Interviewer: An arginine sits beside a stretch of hydrophobic strands on this target, a DUF4440 domain-containing protein from Streptacidiphilus pinicola. We start from a 65-residue helical minibinder.

The target is: MTMVAKEVFTMTTLTTDSVVRDPGSLSSRFVADCNRGDLDGLLALYEPQAVVVEPTGSLREGTAAVRAHLARLLSLRPAMTLLATRTVVAGELALGTSHWRCDATGPDGAAIRMESHSAELSRRQPDGSWLMLVDNPWGAVLP

The starting binder is: MKKIKISKKFLKSLIDLYEKVKKEGDDEELSQLAFLIYFILLDDDYDLDEEEKKAFEEIIAYYKR

Predicted complex (target, then binder):
């Protein structure tokens, strides 16, 4: 009963269709959730067995590892901008690529500025939604 | 590593996606996809037919170029 959950039925964020039905929307949804600090929303964009590539090239596998990765991102208070995105779909899979910029603040208050091209492989779920299976935020060669 | 569920349908979609990006995308997109495919296929326990093997060998060779 959504009315008992502190939010009347119109302000419960999970009563809107939070499920991504168009894989081309994954990057914009990521940016939106990132900018409002929504760790649970970000994590919900990934399959439970998803893999994320760290800046070092190391792989993080599974929900707990992805959550830790996302929490580290959010700890920097990021302001992310999606500059461009493209999506190619074939069967149950889609490649999404994005040009993104992120202005963040380190734990010591130092400004952090990153700009890169990401790539993610997403997969259509049995219910028609799309979730990320492999996410490489650092796929582009930086200048 | 068997964390990611792999089926023949998944493999076909992966090859089809690679071919589609090769035709419609740019070199950076293709390189990034080949990279992702390389990581998915590091585990050798998939039962690939000869056509699949040849396709993935081409993809991995492109990535390592």
């Amino acid at each position: 009963m959504t009315m008992v959950a502190k939010e009347v039925f119109t302000m419960t964020t999970l009563t809107t269709d939070s499920v991504v039905r168009d894989p081309g929307s994954l990057s914009s949804r990521f940016v939106a959730d990132c900018n409002r600090g929504d760790l649970d929303g970000l994590l919900a964009l990934y399959e439970p067995q998803a893999v994320v590539v760290e800046p070092t090239g190391s792989l993080r596998e599974g929900t707990a590892a992805v959550r830790a990765h996302l929490a580290r991102l959010l700890s920097l208070r990021p302001a992310m901008t999606l500059l461009a995105t493209r999506t190619v779909v074939a069967g149950e899979l889609a490649l999404g690529t994005s040009h993104w910029r992120c202005d963040a603040t380190g734990p010591d208050g130092a400004a952090i500025r990153m700009e890169s091209h990401s790539a993610e492989l997403s997969r259509r779920q049995p219910d028609g939604s799309w979730l990320m299976l492999v996410d490489n935020p650092w796929g582009a060669v930086l200048p | 590593m068997k964390k990611i569920k792999i089926s023949k349908k998944f493999l076909k979609s992966l090859i089809d996606l690679y071919e589609k990006v090769k035709k419609e995308g740019d070199d950076e997109e293709l390189s990034q996809l080949a990279f992702l495919i390389y990581f998915i296929l590091l585990d050798d326990d998939y039962d690939l037919d000869e056509e699949e093997k040849k396709a993935f060998e081409e993809i991995i060779a492109y990535y390592k170029r």

How are substitutions judged?

Designer: Structures and outcomes are all computer predictions, with nothing measured in a lab. Each step modifies the best design so far and is compared with it.

Interviewer: What do E29P and I40K do in the binder's second helix?

Designer: The pair ranks lower and is dropped. E29 forms a salt bridge with the target's R86 and a hydrogen bond with T97, and proline can make neither. Position 40 leaves the target's V134 for L59. Either change could be responsible.

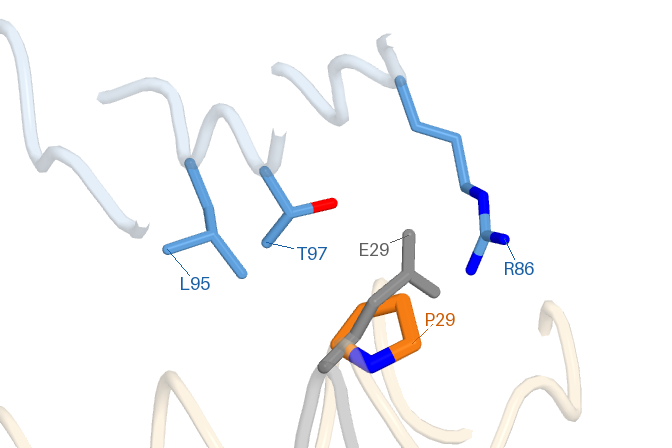
E29P near the target's R86, L95 and T97, with the old side chain gray, the new one orange and target residues blue. These views use one predicted model apiece and draw its polar contacts as dashes; the text counts only contacts that most of the models share.

Interviewer: And E28K, in the same helix?

Designer: It comes out ahead in the prediction and is kept. Neither side chain touches the target steadily, though the binder's Q32 gains a hydrogen bond to the backbone of the target's G139. Reversing a charge in this acidic stretch of the binder may help indirectly.

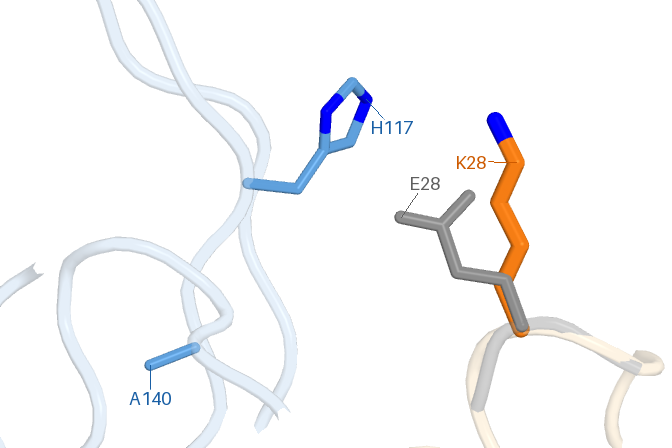
E28K with the target's H117 and A140.

Interviewer: How about F10L with L17F, in the first helix?

Designer: That design is expected to be a much weaker binder. L17 lies against the target's V88, V89, A90, L93, A94 and L95, whereas phenylalanine holds only V88, perhaps because the ring fits poorly. Position 10 keeps the target's L93 but loses R123 and L133.

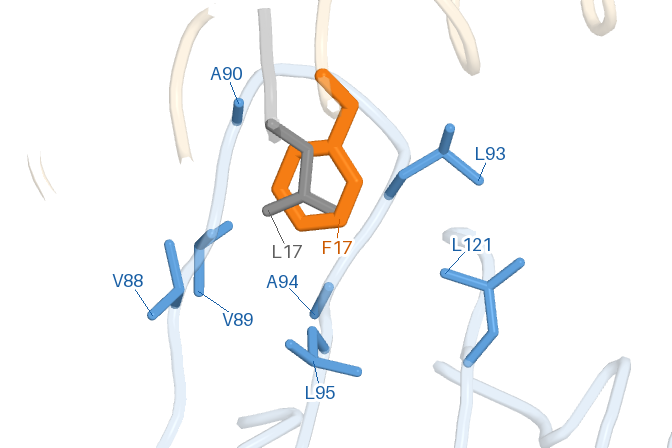
L17F among the target's V88, A90, L93 and L95.

Interviewer: What does K9R do in that helix?

Designer: It ranks about level, so lysine stays. Arginine turns simple contact with the target's E92 into a salt bridge, but a new charge pair need not bring a gain.

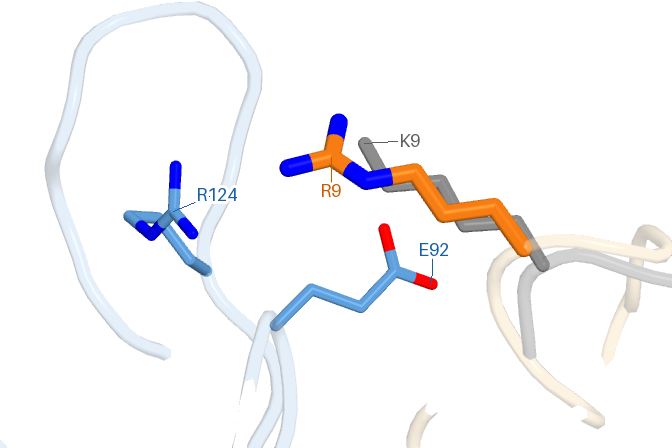
K9R near the target's E92 and R124.

Interviewer: And E24N, further along?

Designer: The prediction is essentially unchanged, and E24 stays. Both side chains only graze the target's R86 and V88, so little seems at stake.

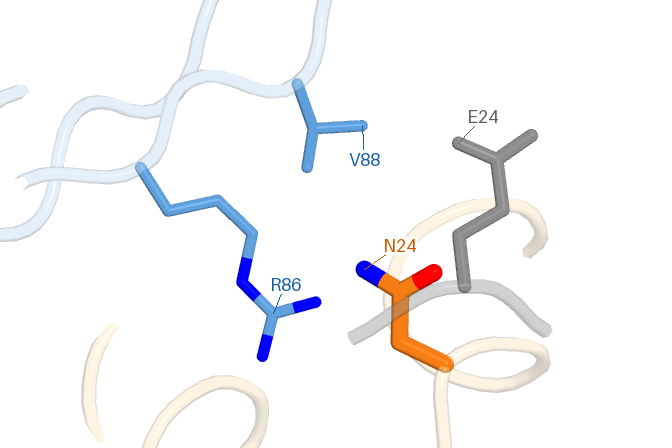
E24N beside the target's R86 and V88.

Interviewer: What about K3T, in the opening loop, with S13W?

Designer: They come out far behind, with no reliable placement of the binder predicted. K3 only brushes the target's Q49, while S13 rests on L93 and hydrogen-bonds to the backbone of E92. Tryptophan may be too bulky there, though it isn't tested alone.

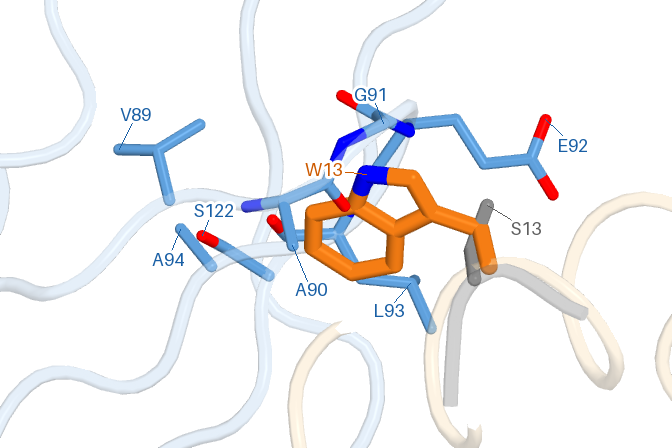
S13W laid onto the earlier pose, near the target's G91, E92 and L93.

Interviewer: And K20A with F39W?

Designer: They rank much the same and aren't kept. Alanine gives up a hydrogen bond to the backbone of the target's V89 and most contact with V88. Tryptophan, in the second helix, reaches the target's V51 as well as L59. The effects may cancel, or both may be small.

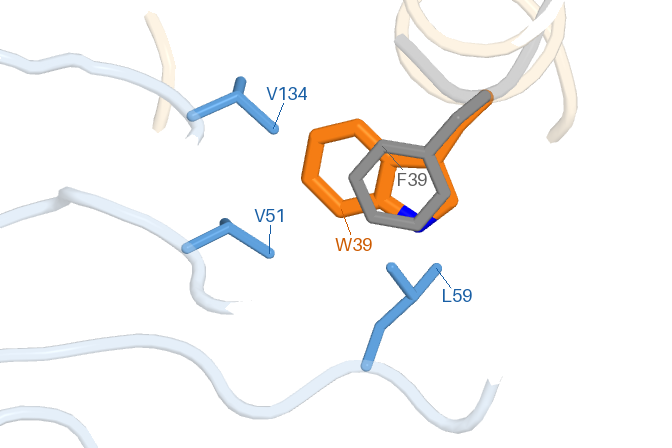
F39W with the target's V51, L59 and V134.

Interviewer: What happens with K5N and L33W?

Designer: The design ranks far lower. The backbone hydrogen bond from binder position 5 to the target's R123 disappears. Tryptophan adds the target's L121 to leucine's L95 contact, but the binder's S13 and Q32 lose hydrogen bonds. The large ring may disturb the fit.

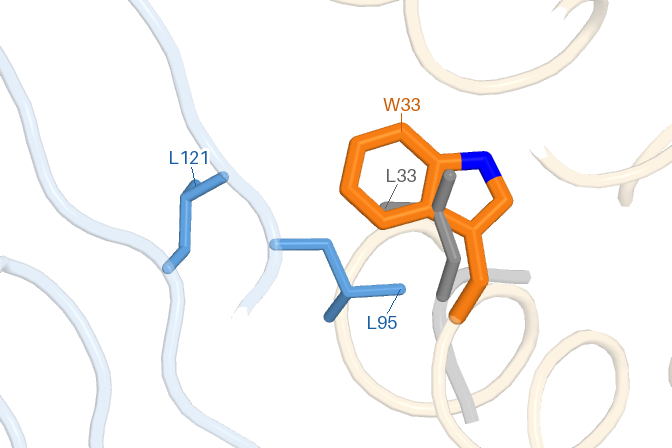
L33W against the target's L95 and L121.

Interviewer: And F10H with D16M?

Designer: They come out even in the prediction and are set aside. Histidine trades the target's L93 and L133 for E92 while keeping R123, and methionine only skims A90 and G91. Position 10 apparently doesn't need a hydrophobic side chain.

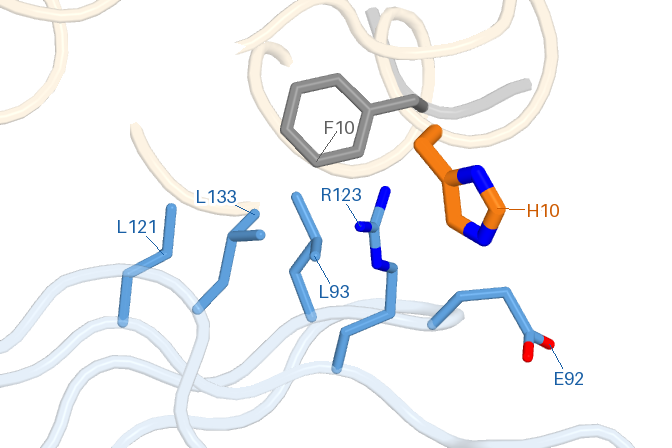
F10H near the target's E92, L93, R123 and L133.

Interviewer: How do S13D and L36Q fare, one in each interface helix?

Designer: We expect a stronger binder, and both are carried forward. Aspartate keeps serine's contacts and adds the target's G91, despite the like charge of E92 nearby. Glutamine still rests on the target's V134 and brings an amide capable of hydrogen bonding. The credit can't be divided.

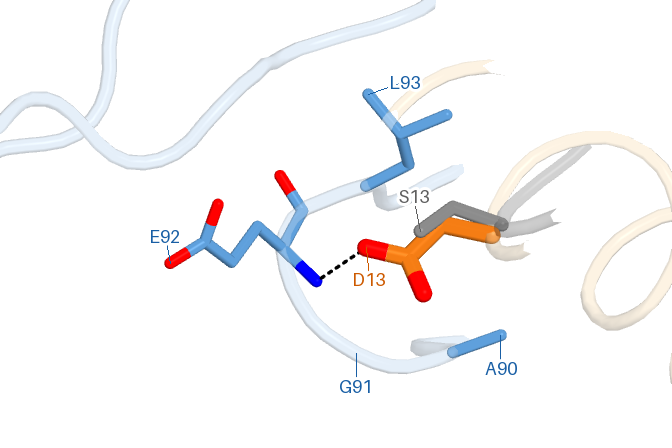
S13D beside the target's A90, G91, E92 and L93.

Interviewer: What of F10E with E24L?

Designer: This ranks higher and becomes the best design so far. Glutamate gives up the target's L93 and L133 but forms a salt bridge with R123. Leucine packs against the target's R86, replacing a backbone hydrogen bond. The binder's D13 also reaches the target's A90 and escapes the close like charge. Any of these could contribute.

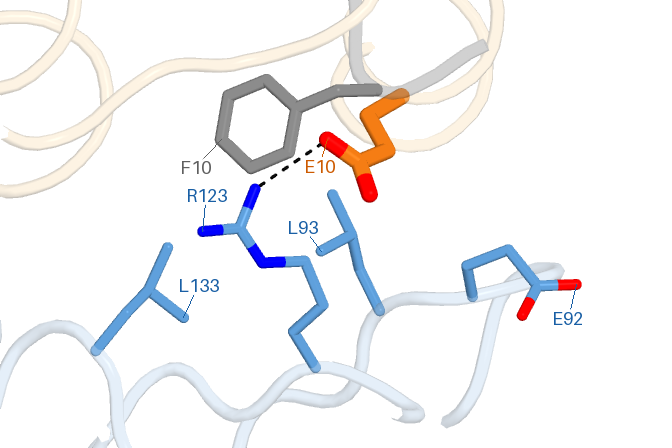
F10E near the target's L93, R123 and L133.

Interviewer: And Q32N with L33F?

Designer: The rank hardly moves, so neither is kept. Asparagine retains the hydrogen bond to the target's N136 but loses G139. Phenylalanine adds the target's L121, as tryptophan does, while the binder's Q36 loses its hydrogen bond to that residue's backbone. This looks like an even trade.

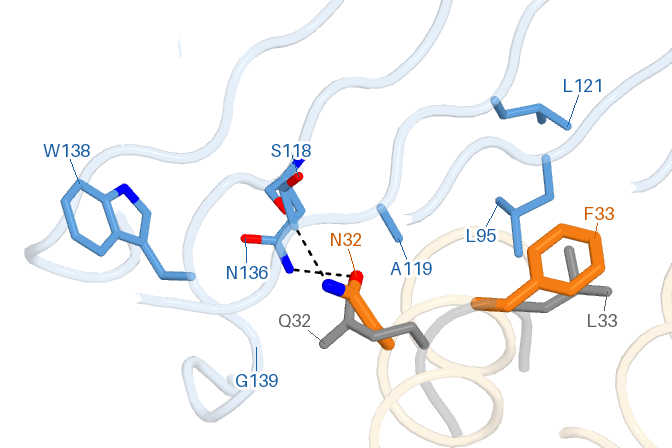
Q32N and L33F with the target's L95, A119, L121 and N136.

Interviewer: What do K20Y and Q32I bring?

Designer: The prediction is a tie, and both are left out. Tyrosine stays on the target's V88 without the V89 hydrogen bond. Isoleucine touches the target's N136 but cannot hydrogen-bond to it. The binder's Q36 takes over that bond, releasing the backbone of the target's A119 and L121.

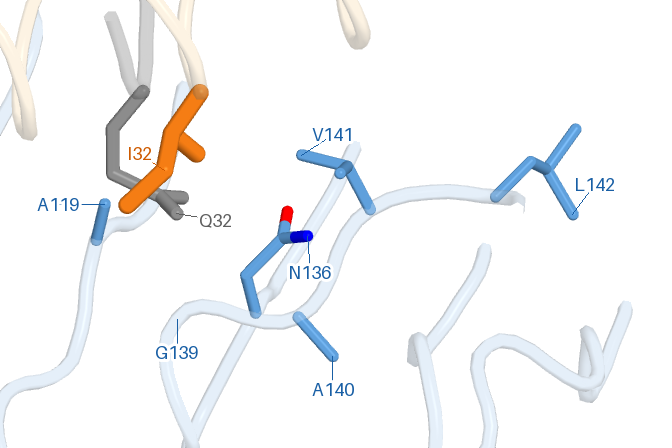
Q32I near the target's A119, N136 and G139.

Interviewer: And K5N paired with I40K?

Designer: A much weaker binder is expected. N5 keeps the backbone bond to the target's R123, but K40 leaves V134 for L59 and a salt bridge with E61. The binder shifts, and its D13 loses hold of the target's A90, G91 and E92. The new bridge apparently doesn't compensate.

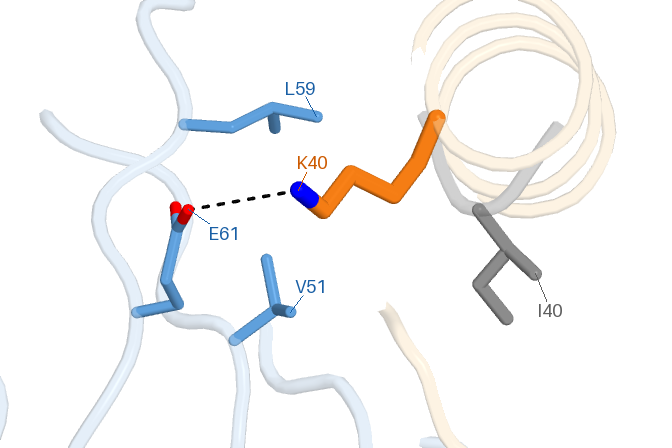
I40K, with the old binder laid onto the new pose, near the target's V51, L59 and E61.

Interviewer: How about V21Q with I37V?

Designer: They fall far behind in the prediction. V21 sits on the target's V88 and L95, while polar glutamine scarcely reaches V88. Position 37, previously without steady contact, now grazes the target's L121 and V134. The binder moves, and its E29 loses the target's R86 and T97.

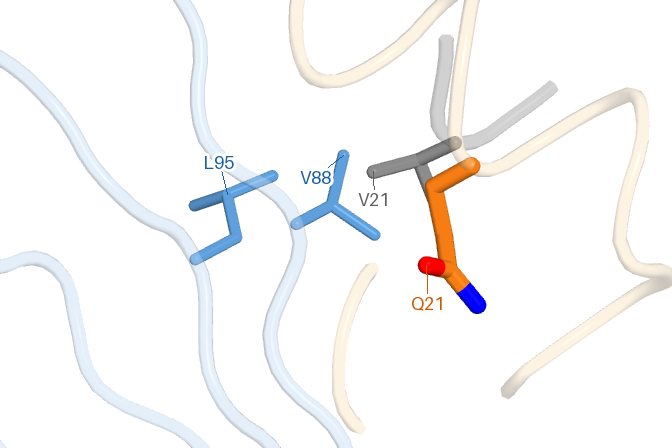
V21Q beside the target's V88 and L95.

Interviewer: And I37V alone?

Designer: It ranks far lower. Valine meets the target's L121, but the pose shifts, costing the binder's V21 its packing and E29 its salt bridge. I37 may support the binder's own helix packing. This substitution could suffice to explain the previous step, leaving V21Q's effect uncertain.

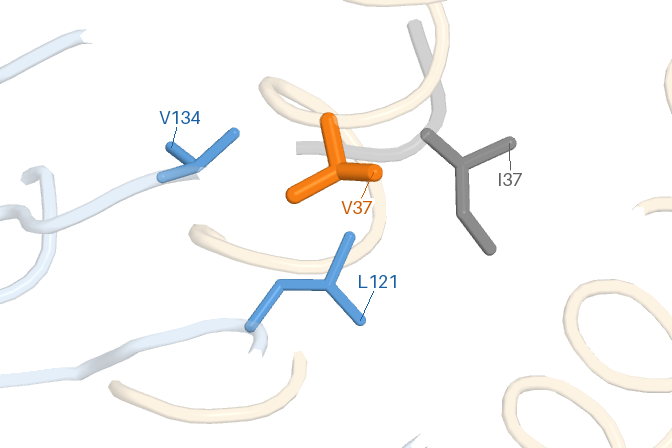
I37V with the target's L121 and V134.

Interviewer: What about I40K with K64F, in the third helix?

Designer: That comes out well behind in the prediction. Binder position 64 has no steady target contact either way. K40 again swaps the target's V134 for L59 and E61, and the binder's V21, E29 and Q32 lose contacts. I40K is never isolated, but every design carrying it ranks lower.

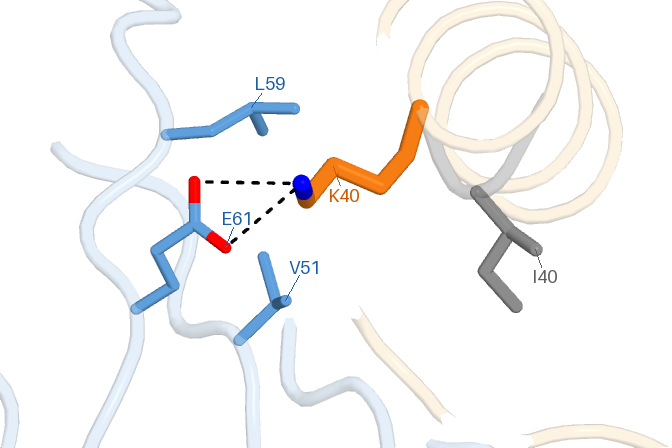
I40K, with the old binder laid onto the new pose, beside the target's V51, L59 and E61.

Interviewer: Which design is best overall?

Designer: The one carrying E28K, S13D, L36Q, F10E and E24L. It ranks far above the start, with a confidently predicted interface.

Its sequence is: MKKIKISKKELKDLIDLYEKVKKLGDDKELSQLAFQIYFILLDDDYDLDEEEKKAFEEIIAYYKR

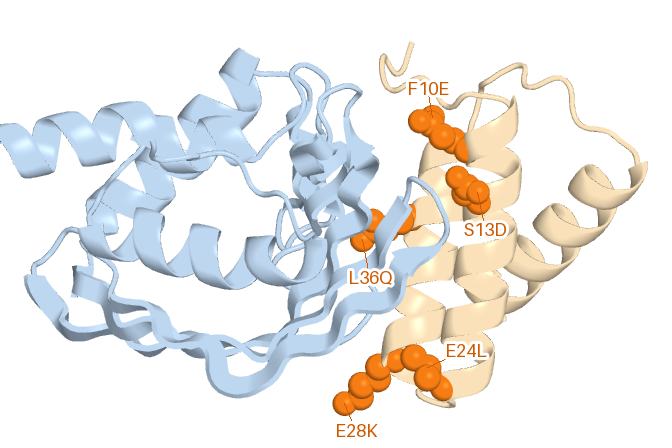
The final complex, target pale blue and binder pale orange, with side chains that differ from the start as orange spheres.

Interviewer: So what does this target want from a binder?

Designer: The predictions favor aliphatic side chains at binder positions 14, 17, 21 and 33, covering the target's V88, L93, L95 and L121. They also favor isoleucine at 40 against the target's V134, and retain aromatics at 35 and 39 over V53, V51 and L59.

Around that core, the binder's E10 and E29 pair with the target's R123 and R86, and L24 leans on R86. The binder's D13 and Q36 hydrogen-bond to target backbone, and lysine beats glutamate at 28. Positions 9, 20 and 32 look tolerant.

The clearest thing to avoid is shortening the binder's I37, even though it makes no steady target contact. With less certainty, since these come only in pairs, the predictions disfavor lysine at 40, proline at 29, asparagine at 5, phenylalanine at 17, and tryptophan at 13 or 33.